The target was a nuclease.

Target sequence: MSCRTLVVAGMLSLFGAIAPVHADPCEAPLPSQPGVRFSGVVRYVGDGDGLCVGKTADPEEWIEVRLADFNAAELHQPGGTAAKTALERIALHHEVICTTEGGSSGRVISYDRVIARCQIGTDSIGDLLRHAGVTEGGN

Starting antibody Fv, with its heavy and light chains each numbered sequentially: VH: QVQLVQSGAEVKKPGSSVKVSCEASGVSFDNHHISWVRQAPGQGLEWMGGIYPVLGRINYAQKFQGRVTITADGLTSTVYMELSRLRSEDTAVYFCARRPRVRHQSPENRGIWGQGTMVTVSA VL: DIQMTQSPSSLSASVGDRVTITCRASQSVSNKLNWYQQKPGKAPSLLIFSASRLQSGVPSRFSGSGSGTDFTLTISSLQPEDFATYYCQQSLLGKYTFGQGTKVEIK

Here is the predicted structure of the unmutated complex.
């Protein structure tokens, strides 16, 4: 009877590094419906696929976004800092238009962020990241 | 459980400076916005200033502009308040406090204050 | 800096009374207003945040209302442990100000 090494694969995903509590300054209420458009300036970048969009300098008006079309490595994993730096270079202080997107379940909010596709001009930020050579996390 | 632990009481002479520390501790670390608030004996609460450490953004109350300096050390999760050119009317208890947040704070950890630091200014 | 005017400065009431404390801002602060309770020798504790939201562990006899410039804290049935000083506090744009406080004394 071959004992499959099922334990090894499953156990590795459970023991990731413990990250610090999220300290994003962005507190605006999140749109909860798909297809909602909003605009503003990218005011903060938390990691390689997380950013905040606000029309004013008040962090309490900044909407916290998870990019719908790009999956970055986690900040504390290999490649995470480079992805954050690239997103900062591409998007920080730029005017964007974002549209919320529902996943297969229709949910647009995940881990206290709104899932949205954001564009600078006509270019999605996800596409800009890929064109800059940023590798997406997960295979 | 988050706690804010402040440095101990101080006795100072007029004209000197005092620096009070405020260290965040617990399993859930969040010093997104730390305010400094003082209370003279028998008086109300007086906001002095606050810091968004992640942004490096600092706001001071107009009354304290030019005398107060607020800094943060992310490695030790500590915020500092320094008040210069002390006068007898600066005798007070000095508190640090986390701003209550609707998002990103568990209900139990919302609105946490430090224990207070007594600063006495006398000749 | 935004001025916060709190009224009354003190009051005396009996156990079971309904108590109302008001707070007025010199300009709109939207719903960015908190209420704190402070007992002698203690740090303030949060009662109400975002004008009307009750903090965890605070008894339901406490409620907050208002938006913009005019805000109210209500204690629907005063208890002996509610002897304290109450402060409103605005938090607009990362600059805060407190009301002068309201001392509630139990008869």
């Amino acid at each position: 009877m071959s004992c499959r090494t099922l334990v090894v694969a499953g156990m590795l995903s459970l023991f990731g590094a413990i990250a610090p509590v999220h300290a994003d300054p962005c507190e605006a209420p999140l749109p909860s419906q798909p297809g909602v458009r909003f605009s503003g300036v990218v005011r903060y970048v938390g990691d390689g696929d997380g950013l905040c969009v606000g029309k004013t300098a008040d962090p309490e008006e900044w909407i916290e976004v998870r990019l719908a079309d790009f999956n970055a490595a986690e900040l504390h994993q290999p490649g995470g800092t480079a992805a954050k730096t690239a997103l900062e270079r591409i998007a920080l202080h730029h005017e964007v238009i974002c549209t919320t997107e529902g996943g297969s379940s229709g949910r647009v909010i995940s881990y206290d962020r709104v899932i949205a596709r954001c564009q600078i001009g006509t270019d999605s930020i996800g596409d800009l990241l890929r064109h800059a050579g940023v590798t997406e996390g997960g295979n | 459980q988050v706690q804010l632990v402040q440095s101990g009481a101080e006795v100072k002479k007029p004209g000197s400076s005092v620096k009070v520390s405020c260290e965040a501790s617990g399993v859930s670390f969040d010093n997104h916005h730390i305010s400094w608030v003082r209370q003279a004996p028998g008086q109300g609460l007086e906001w002095m200033g606050g810091i968004y450490p992640v942004l490096g953004r600092i706001n001071y109350a107009q009354k304290f502009q030019g005398r107060v300096t607020i800094t943060a050390d992310g490695l030790t999760s500590t915020v500092y308040m320094e008040l210069s050119r002390l006068r007898s009317e600066d005798t007070a208890v000095y508190f640090c406090a986390r701003r209550p947040r609707v998002r990103h704070q568990s209900p139990e950890n919302r609105g946490i204050w430090g224990q207070g630091t007594m600063v006495t200014v006398s000749a | 800096d935004i001025q916060m005017t709190q009224s009354p400065s003190s009051l005396s009431a009996s156990v079971g009374d309904r108590v109302t404390i008001t707070c007025r801002a010199s300009q709109s602060v939207s719903n960015k207003l908190n209420w704190y309770q402070q007992k002698p020798g203690k740090a303030p504790s949060l009662l109400i945040f975002s004008a009307s939201r009750l903090q965890s562990g605070v008894p339901s006899r406490f409620s907050g209302s208002g938006s913009g410039t005019d805000f109210t804290l209500t204690i629907s049935s005063l208890q002996p442990e509610d002897f304290a000083t109450y402060y409103c506090q605005q938090s607009l744009l990362g600059k805060y100000t407190f009301g002068q406080g309201t001392k509630v004394e139990i008869k």

All structures and changes in binding described here were predicted by computer rather than measured in the laboratory.

The first variant, heavy Arg103Glu, ranked far lower than the starting design and was discarded. Arg103, in CDR-H3, had formed salt bridges with the target's Glu64 and Asp112, hydrogen-bonded to the backbone of Cys26 and Asp112, and rested against Leu30. Glutamate could not be placed with confidence. It probably brought charge repulsion to an acidic site, and its side chain could not donate hydrogen bonds to backbone carbonyls.

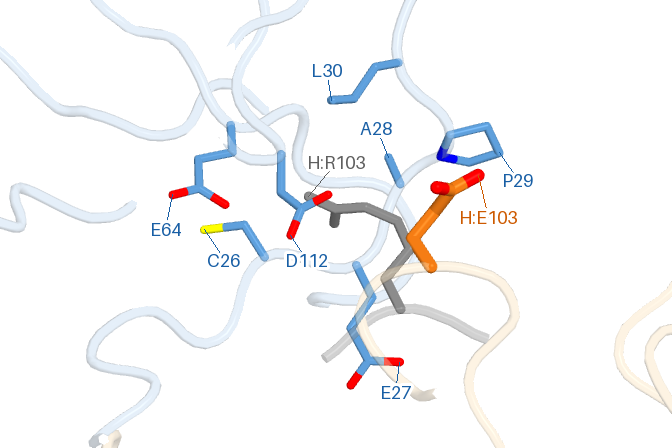
Heavy Arg103Glu near target Cys26, Leu30, Glu64 and Asp112, with the old side chain gray, the new one orange and the target's residues blue. The close-ups each come from a single predicted structure, whose polar contacts are dashed; the discussion ignores those that don't recur across predictions.

Heavy Arg57Tyr, in CDR-H2, weakened the modelled interaction and was not kept. The arginine had lain against the target's Pro59 and hydrogen-bonded to the backbone of Ala57. No reliable binding arrangement emerged for tyrosine, so the cause remained uncertain, though a broad, rigid ring may have fitted poorly beside this target loop.

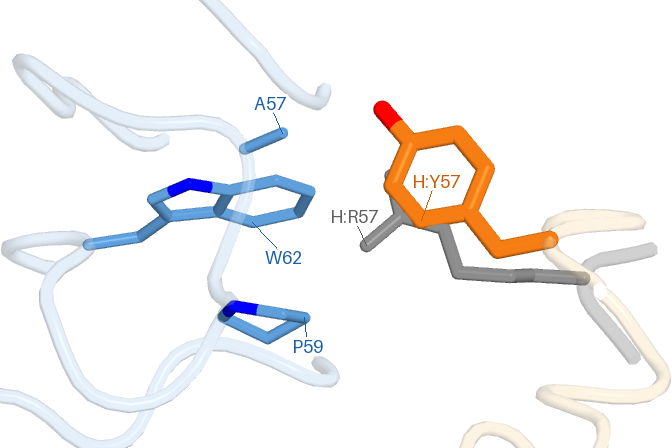
Heavy Arg57Tyr beside target Ala57, Pro59 and Trp62.

With heavy Ser28Pro + Arg103Tyr, the antibody was less likely to bind, by the model, and the starting sequence remained the working design. Ser28, in CDR-H1, had made no lasting contact with the target, and neither new residue could be positioned reliably. Losing the salt bridges of Arg103 was a plausible cause, but proline could also have altered the shape of its loop.

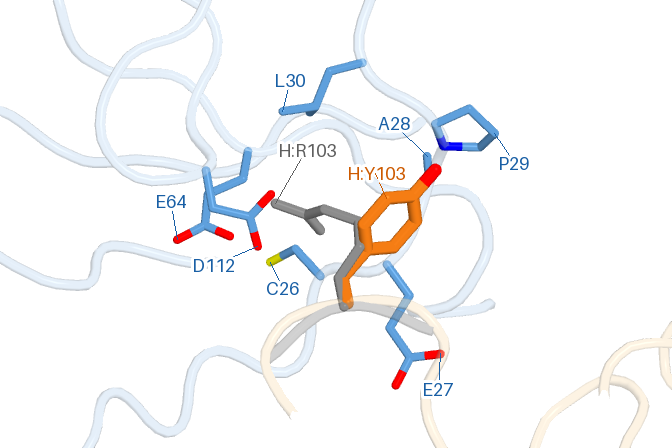
Heavy Arg103Tyr near target Cys26, Leu30, Glu64 and Asp112, with the variant superimposed on the earlier design's pose.

Heavy Arg103Gln ranked far lower and was rejected. Its position against the target was again uncertain. Glutamine can donate hydrogen bonds and carries no negative charge, so repulsion alone could not account for the results at this position. The site around target Glu64 and Asp112 appeared to need arginine's positive charge, its reach, or both.

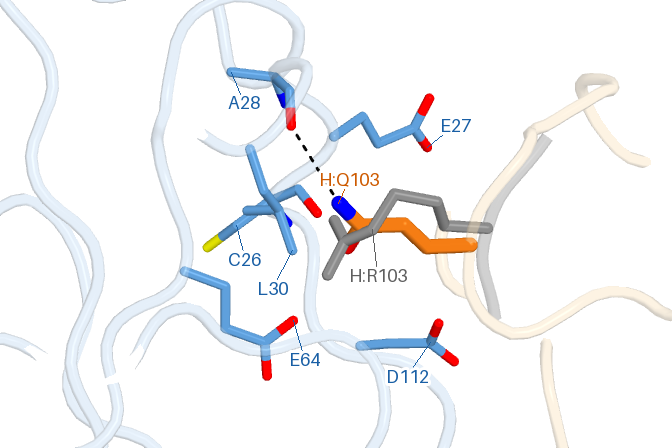
Heavy Arg103Gln near target Cys26, Leu30, Glu64 and Asp112.

Light Gln55Glu, in CDR-L2, strengthened the modelled interaction and became part of the working design. Neither side chain touched the target consistently, and the differences appeared in the heavy chain. There, Tyr52 and Val54 gained contact with target Pro25, and the backbone of Val102 formed a hydrogen bond with target Glu27. Meanwhile, heavy Arg99 lost its salt bridge to Glu27, Arg103 its packing against Asp112, and His104 its hydrogen bond to Glu64. The effect was presumably indirect, and this mixed exchange did not clearly explain it.

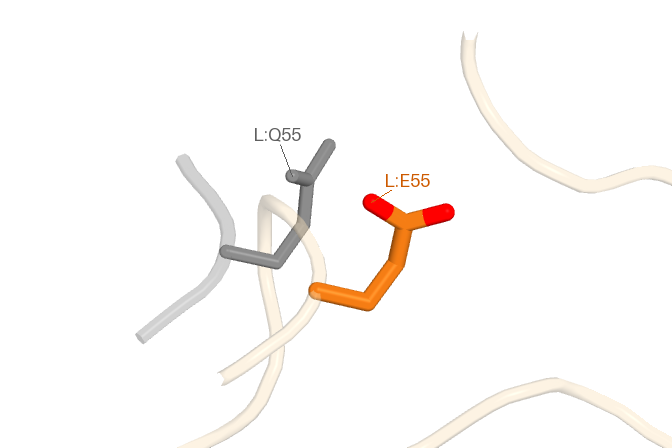
Light Gln55Glu, with no target residue near enough to be drawn.

Heavy Val54Phe + Arg103Tyr ranked lower than the new working design and was dropped. In CDR-H2, Val54 had touched target Pro25 and Tyr44, whereas phenylalanine kept only Tyr44. Tyr103 lay against target Pro29, giving up the arginine's salt bridges and its hydrogen bonds to the Cys26–Ala28 stretch and Asp112. Heavy Arg99 and His104 picked up contacts with Glu27, but heavy Val102 lost its bond to that residue, and light Lys32 no longer packed against Glu60. The ring at 103 seemed a poor substitute for a charged network, although the two replacements could not be judged separately.

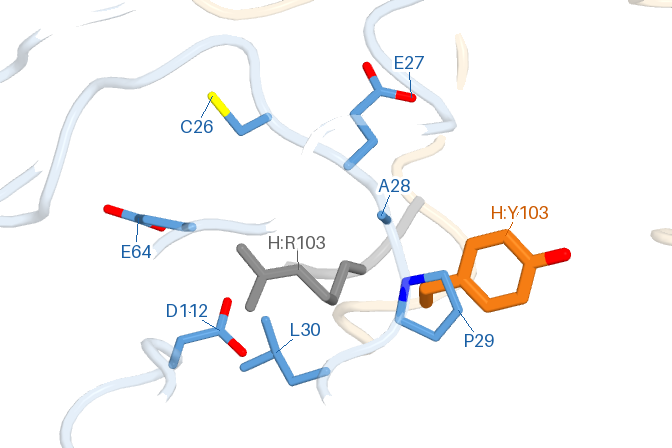
Heavy Arg103Tyr among target Cys26, Glu27, Ala28, Pro29, Glu64 and Asp112.

Heavy Asn31Phe, in CDR-H1, left the modelled interaction about unchanged and was not adopted. Asparagine had packed against the target's Ala23 and Asp24 and hydrogen-bonded to the backbone of Ala23. Phenylalanine preserved the packing without the bond, suggesting that the bond mattered little or that the larger surface made up for it.

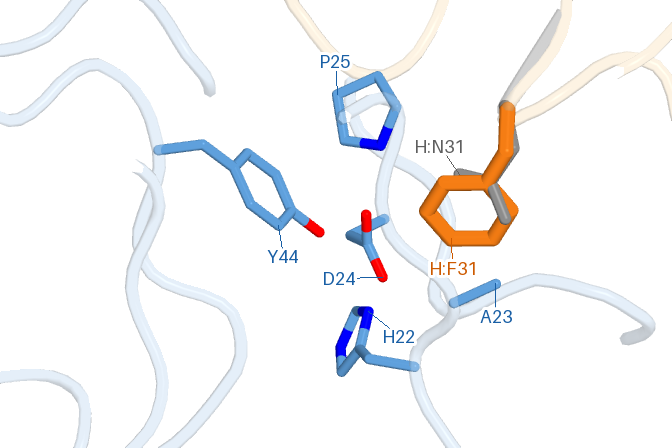
Heavy Asn31Phe beside target Ala23, Asp24, Pro25 and Tyr44, with the old binder superimposed on the new pose.

Heavy Arg101Asn + Arg103Ala made binding far less likely, by the model, and was set aside. Arg101 had formed a salt bridge with target Glu27 and a hydrogen bond to the backbone of Asp24. The variant yielded no dependable arrangement at either position. Removing two long, positive side chains from CDR-H3 probably left the acidic surface without its main partners, though each replacement's share was unknown.

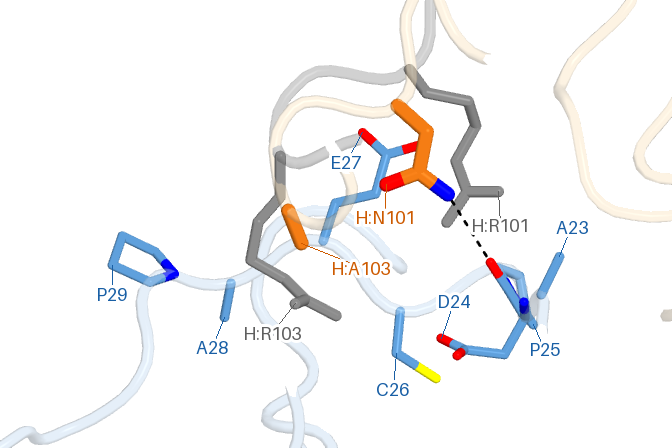
Heavy Arg101Asn + Arg103Ala along the target segment from Ala23 to Pro29.

Heavy Arg57Leu ranked about level with the working design, which stayed as it was. The hydrogen bond to the backbone of target Ala57 gave way to nonpolar contact with Pro59, and light Leu93 gained a backbone hydrogen bond to target Asp58. Position 57 thus appeared not to need a positive charge, which made shape the likelier explanation for the earlier tyrosine result.

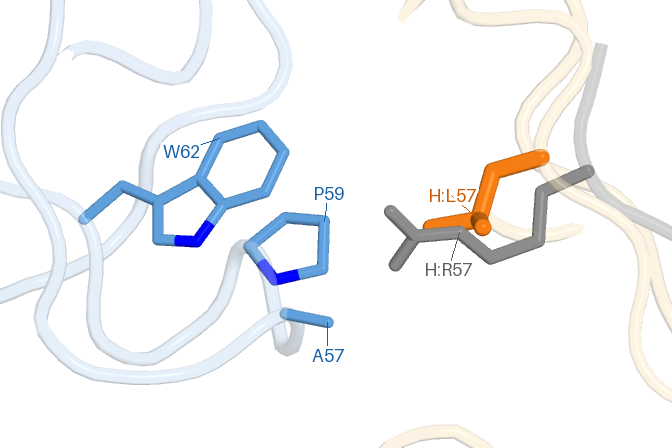
Heavy Arg57Leu beside target Ala57, Pro59 and Trp62.

Heavy Asn31Phe + Val102Ile ranked higher, and both replacements entered the working design. Phe31 again packed against target Ala23 and Asp24 without asparagine's hydrogen bond. Ile102, in CDR-H3, retained valine's backbone hydrogen bond to target Glu27 and its packing against Glu27 and Glu60, while heavy Tyr52 lost touch with Pro25. No new contact accounted for the gain. Since Phe31 alone had made little difference, isoleucine probably contributed, by itself or together with the ring. Its extra carbon may have fitted more snugly against the nonpolar stems of the two glutamates.

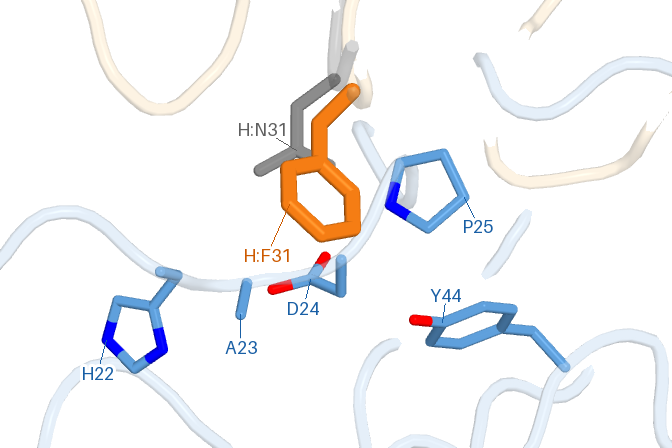
Heavy Asn31Phe beside target Ala23, Asp24, Pro25 and Tyr44.

After heavy Phe31Leu, the antibody was about as likely to bind as before, by the model, and phenylalanine was retained. Leucine made no persistent contact where the ring had met target Ala23 and Asp24. The antibody also shifted on the target, with heavy Val54 leaving Pro25 and heavy Arg101 losing a salt bridge to Asp24. That these losses cost so little suggested a tolerant part of the interface.

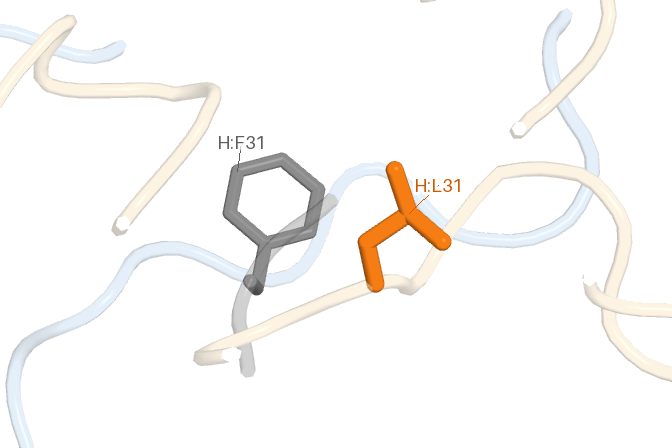
Heavy Phe31Leu, with the old binder superimposed on the new pose and no target residue near enough to be drawn.

Heavy Tyr52Lys, in CDR-H2, made the modelled interaction far weaker and was discarded. Tyrosine had packed against target Pro59, whereas lysine could not be placed reliably. Aromatic rings pair well with the face of a proline, and a flexible, charged chain probably could not supply that fit. Even on this acidic target, added positive charge was no general advantage.

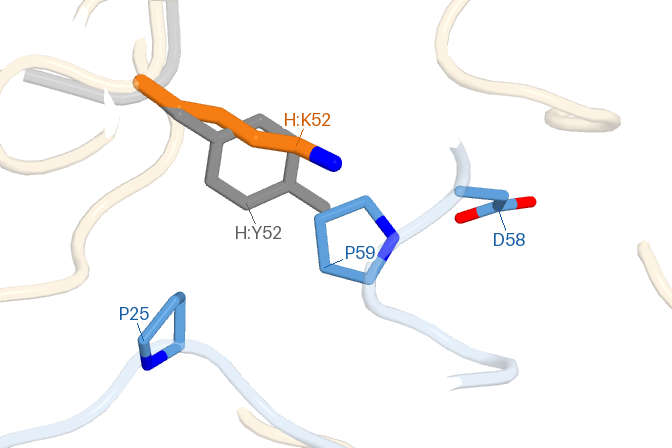
Heavy Tyr52Lys near target Pro25, Asp58 and Pro59, with the variant superimposed on the earlier design's pose.

Heavy Arg101Asn + light Leu93Phe ranked far lower and was not carried forward. Asn101 still touched target Glu27 but lacked the arginine's salt bridges to Asp24 and Glu27 and its hydrogen bond to the Asp24 backbone. In CDR-L3, Phe93 packed against target Thr56 and Asp58 in place of leucine's backbone hydrogen bond to Asp58. Heavy Arg103 lost its hydrogen bonds to Glu27 and Ala28, while heavy Arg99 regained its salt bridge to Glu27 and Tyr52 its contact with Pro25. Arg101 appeared to support the surrounding CDR-H3 network, but the light-chain replacement may have shared in the decline.

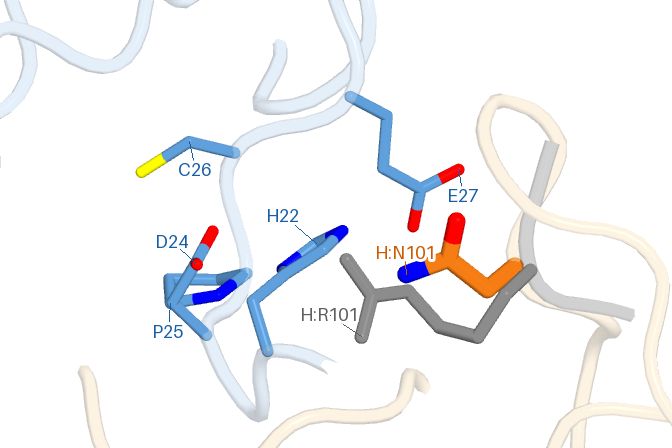
Heavy Arg101Asn beside target Asp24, Pro25, Cys26 and Glu27.

Heavy Arg57Leu, now made alongside Phe31 and Ile102, strengthened the modelled interaction and was kept. Arginine had by then only rested against target Ala57, whereas leucine packed against both Pro59 and Trp62. Heavy Phe31 extended its contacts to target Pro25 and Tyr44 as heavy Val54 withdrew from them, and the salt bridge to Asp24 passed from heavy Arg101 to Arg103. A branched, nonpolar side chain plausibly suited the proline and tryptophan surface. Because the same replacement had earlier been neutral, its value seemed to depend on the rest of the interface.

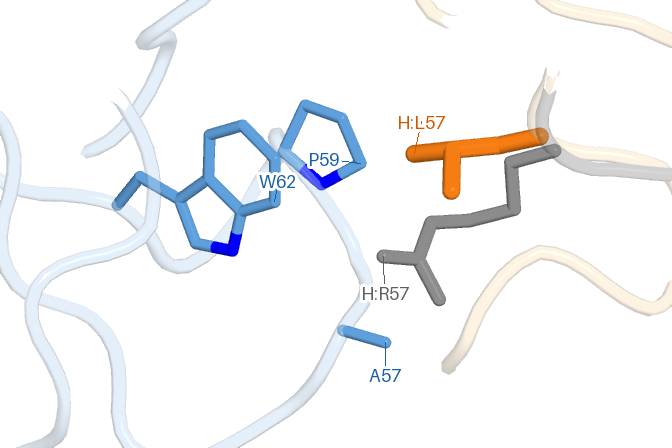
Heavy Arg57Leu beside target Ala57, Pro59 and Trp62, with the old binder superimposed on the new pose.

This variant was the best overall, combining heavy Asn31Phe + Arg57Leu + Val102Ile with light Gln55Glu. It ranked far higher than the starting design, although its predicted interface carried only moderate confidence.

Final sequence: VH: QVQLVQSGAEVKKPGSSVKVSCEASGVSFDFHHISWVRQAPGQGLEWMGGIYPVLGLINYAQKFQGRVTITADGLTSTVYMELSRLRSEDTAVYFCARRPRIRHQSPENRGIWGQGTMVTVSA VL: DIQMTQSPSSLSASVGDRVTITCRASQSVSNKLNWYQQKPGKAPSLLIFSASRLESGVPSRFSGSGSGTDFTLTISSLQPEDFATYYCQQSLLGKYTFGQGTKVEIK

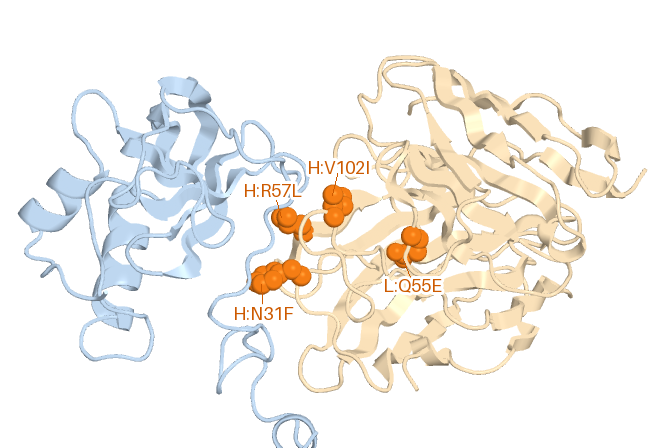
The whole final complex, with the target pale blue, the binder pale orange and the side chains that differ from the start as orange spheres.

The predictions favored positive side chains at specific points on the target's acidic surface. Heavy Arg103 had the clearest support, bridging target Asp24, Glu64 and Asp112 while hydrogen-bonding to the backbone. Heavy Arg101 paired with target Glu27, and heavy Arg99 and light Lys32, neither of them varied, with Glu60. Nonpolar surface was preferred around target Pro25, Tyr44, Pro59 and Trp62, supplied by the ring of heavy Tyr52, by Leu57 and by the unvaried Leu55. Heavy position 31 was tolerant, with phenylalanine accompanying isoleucine at 102 in the best design, and light Glu55 was favored without direct contact. The changes to avoid, by these predictions, were acidic or neutral residues at heavy 103, lysine at heavy 52, tyrosine at heavy 57 and, on evidence from paired replacements only, the loss of heavy Arg101.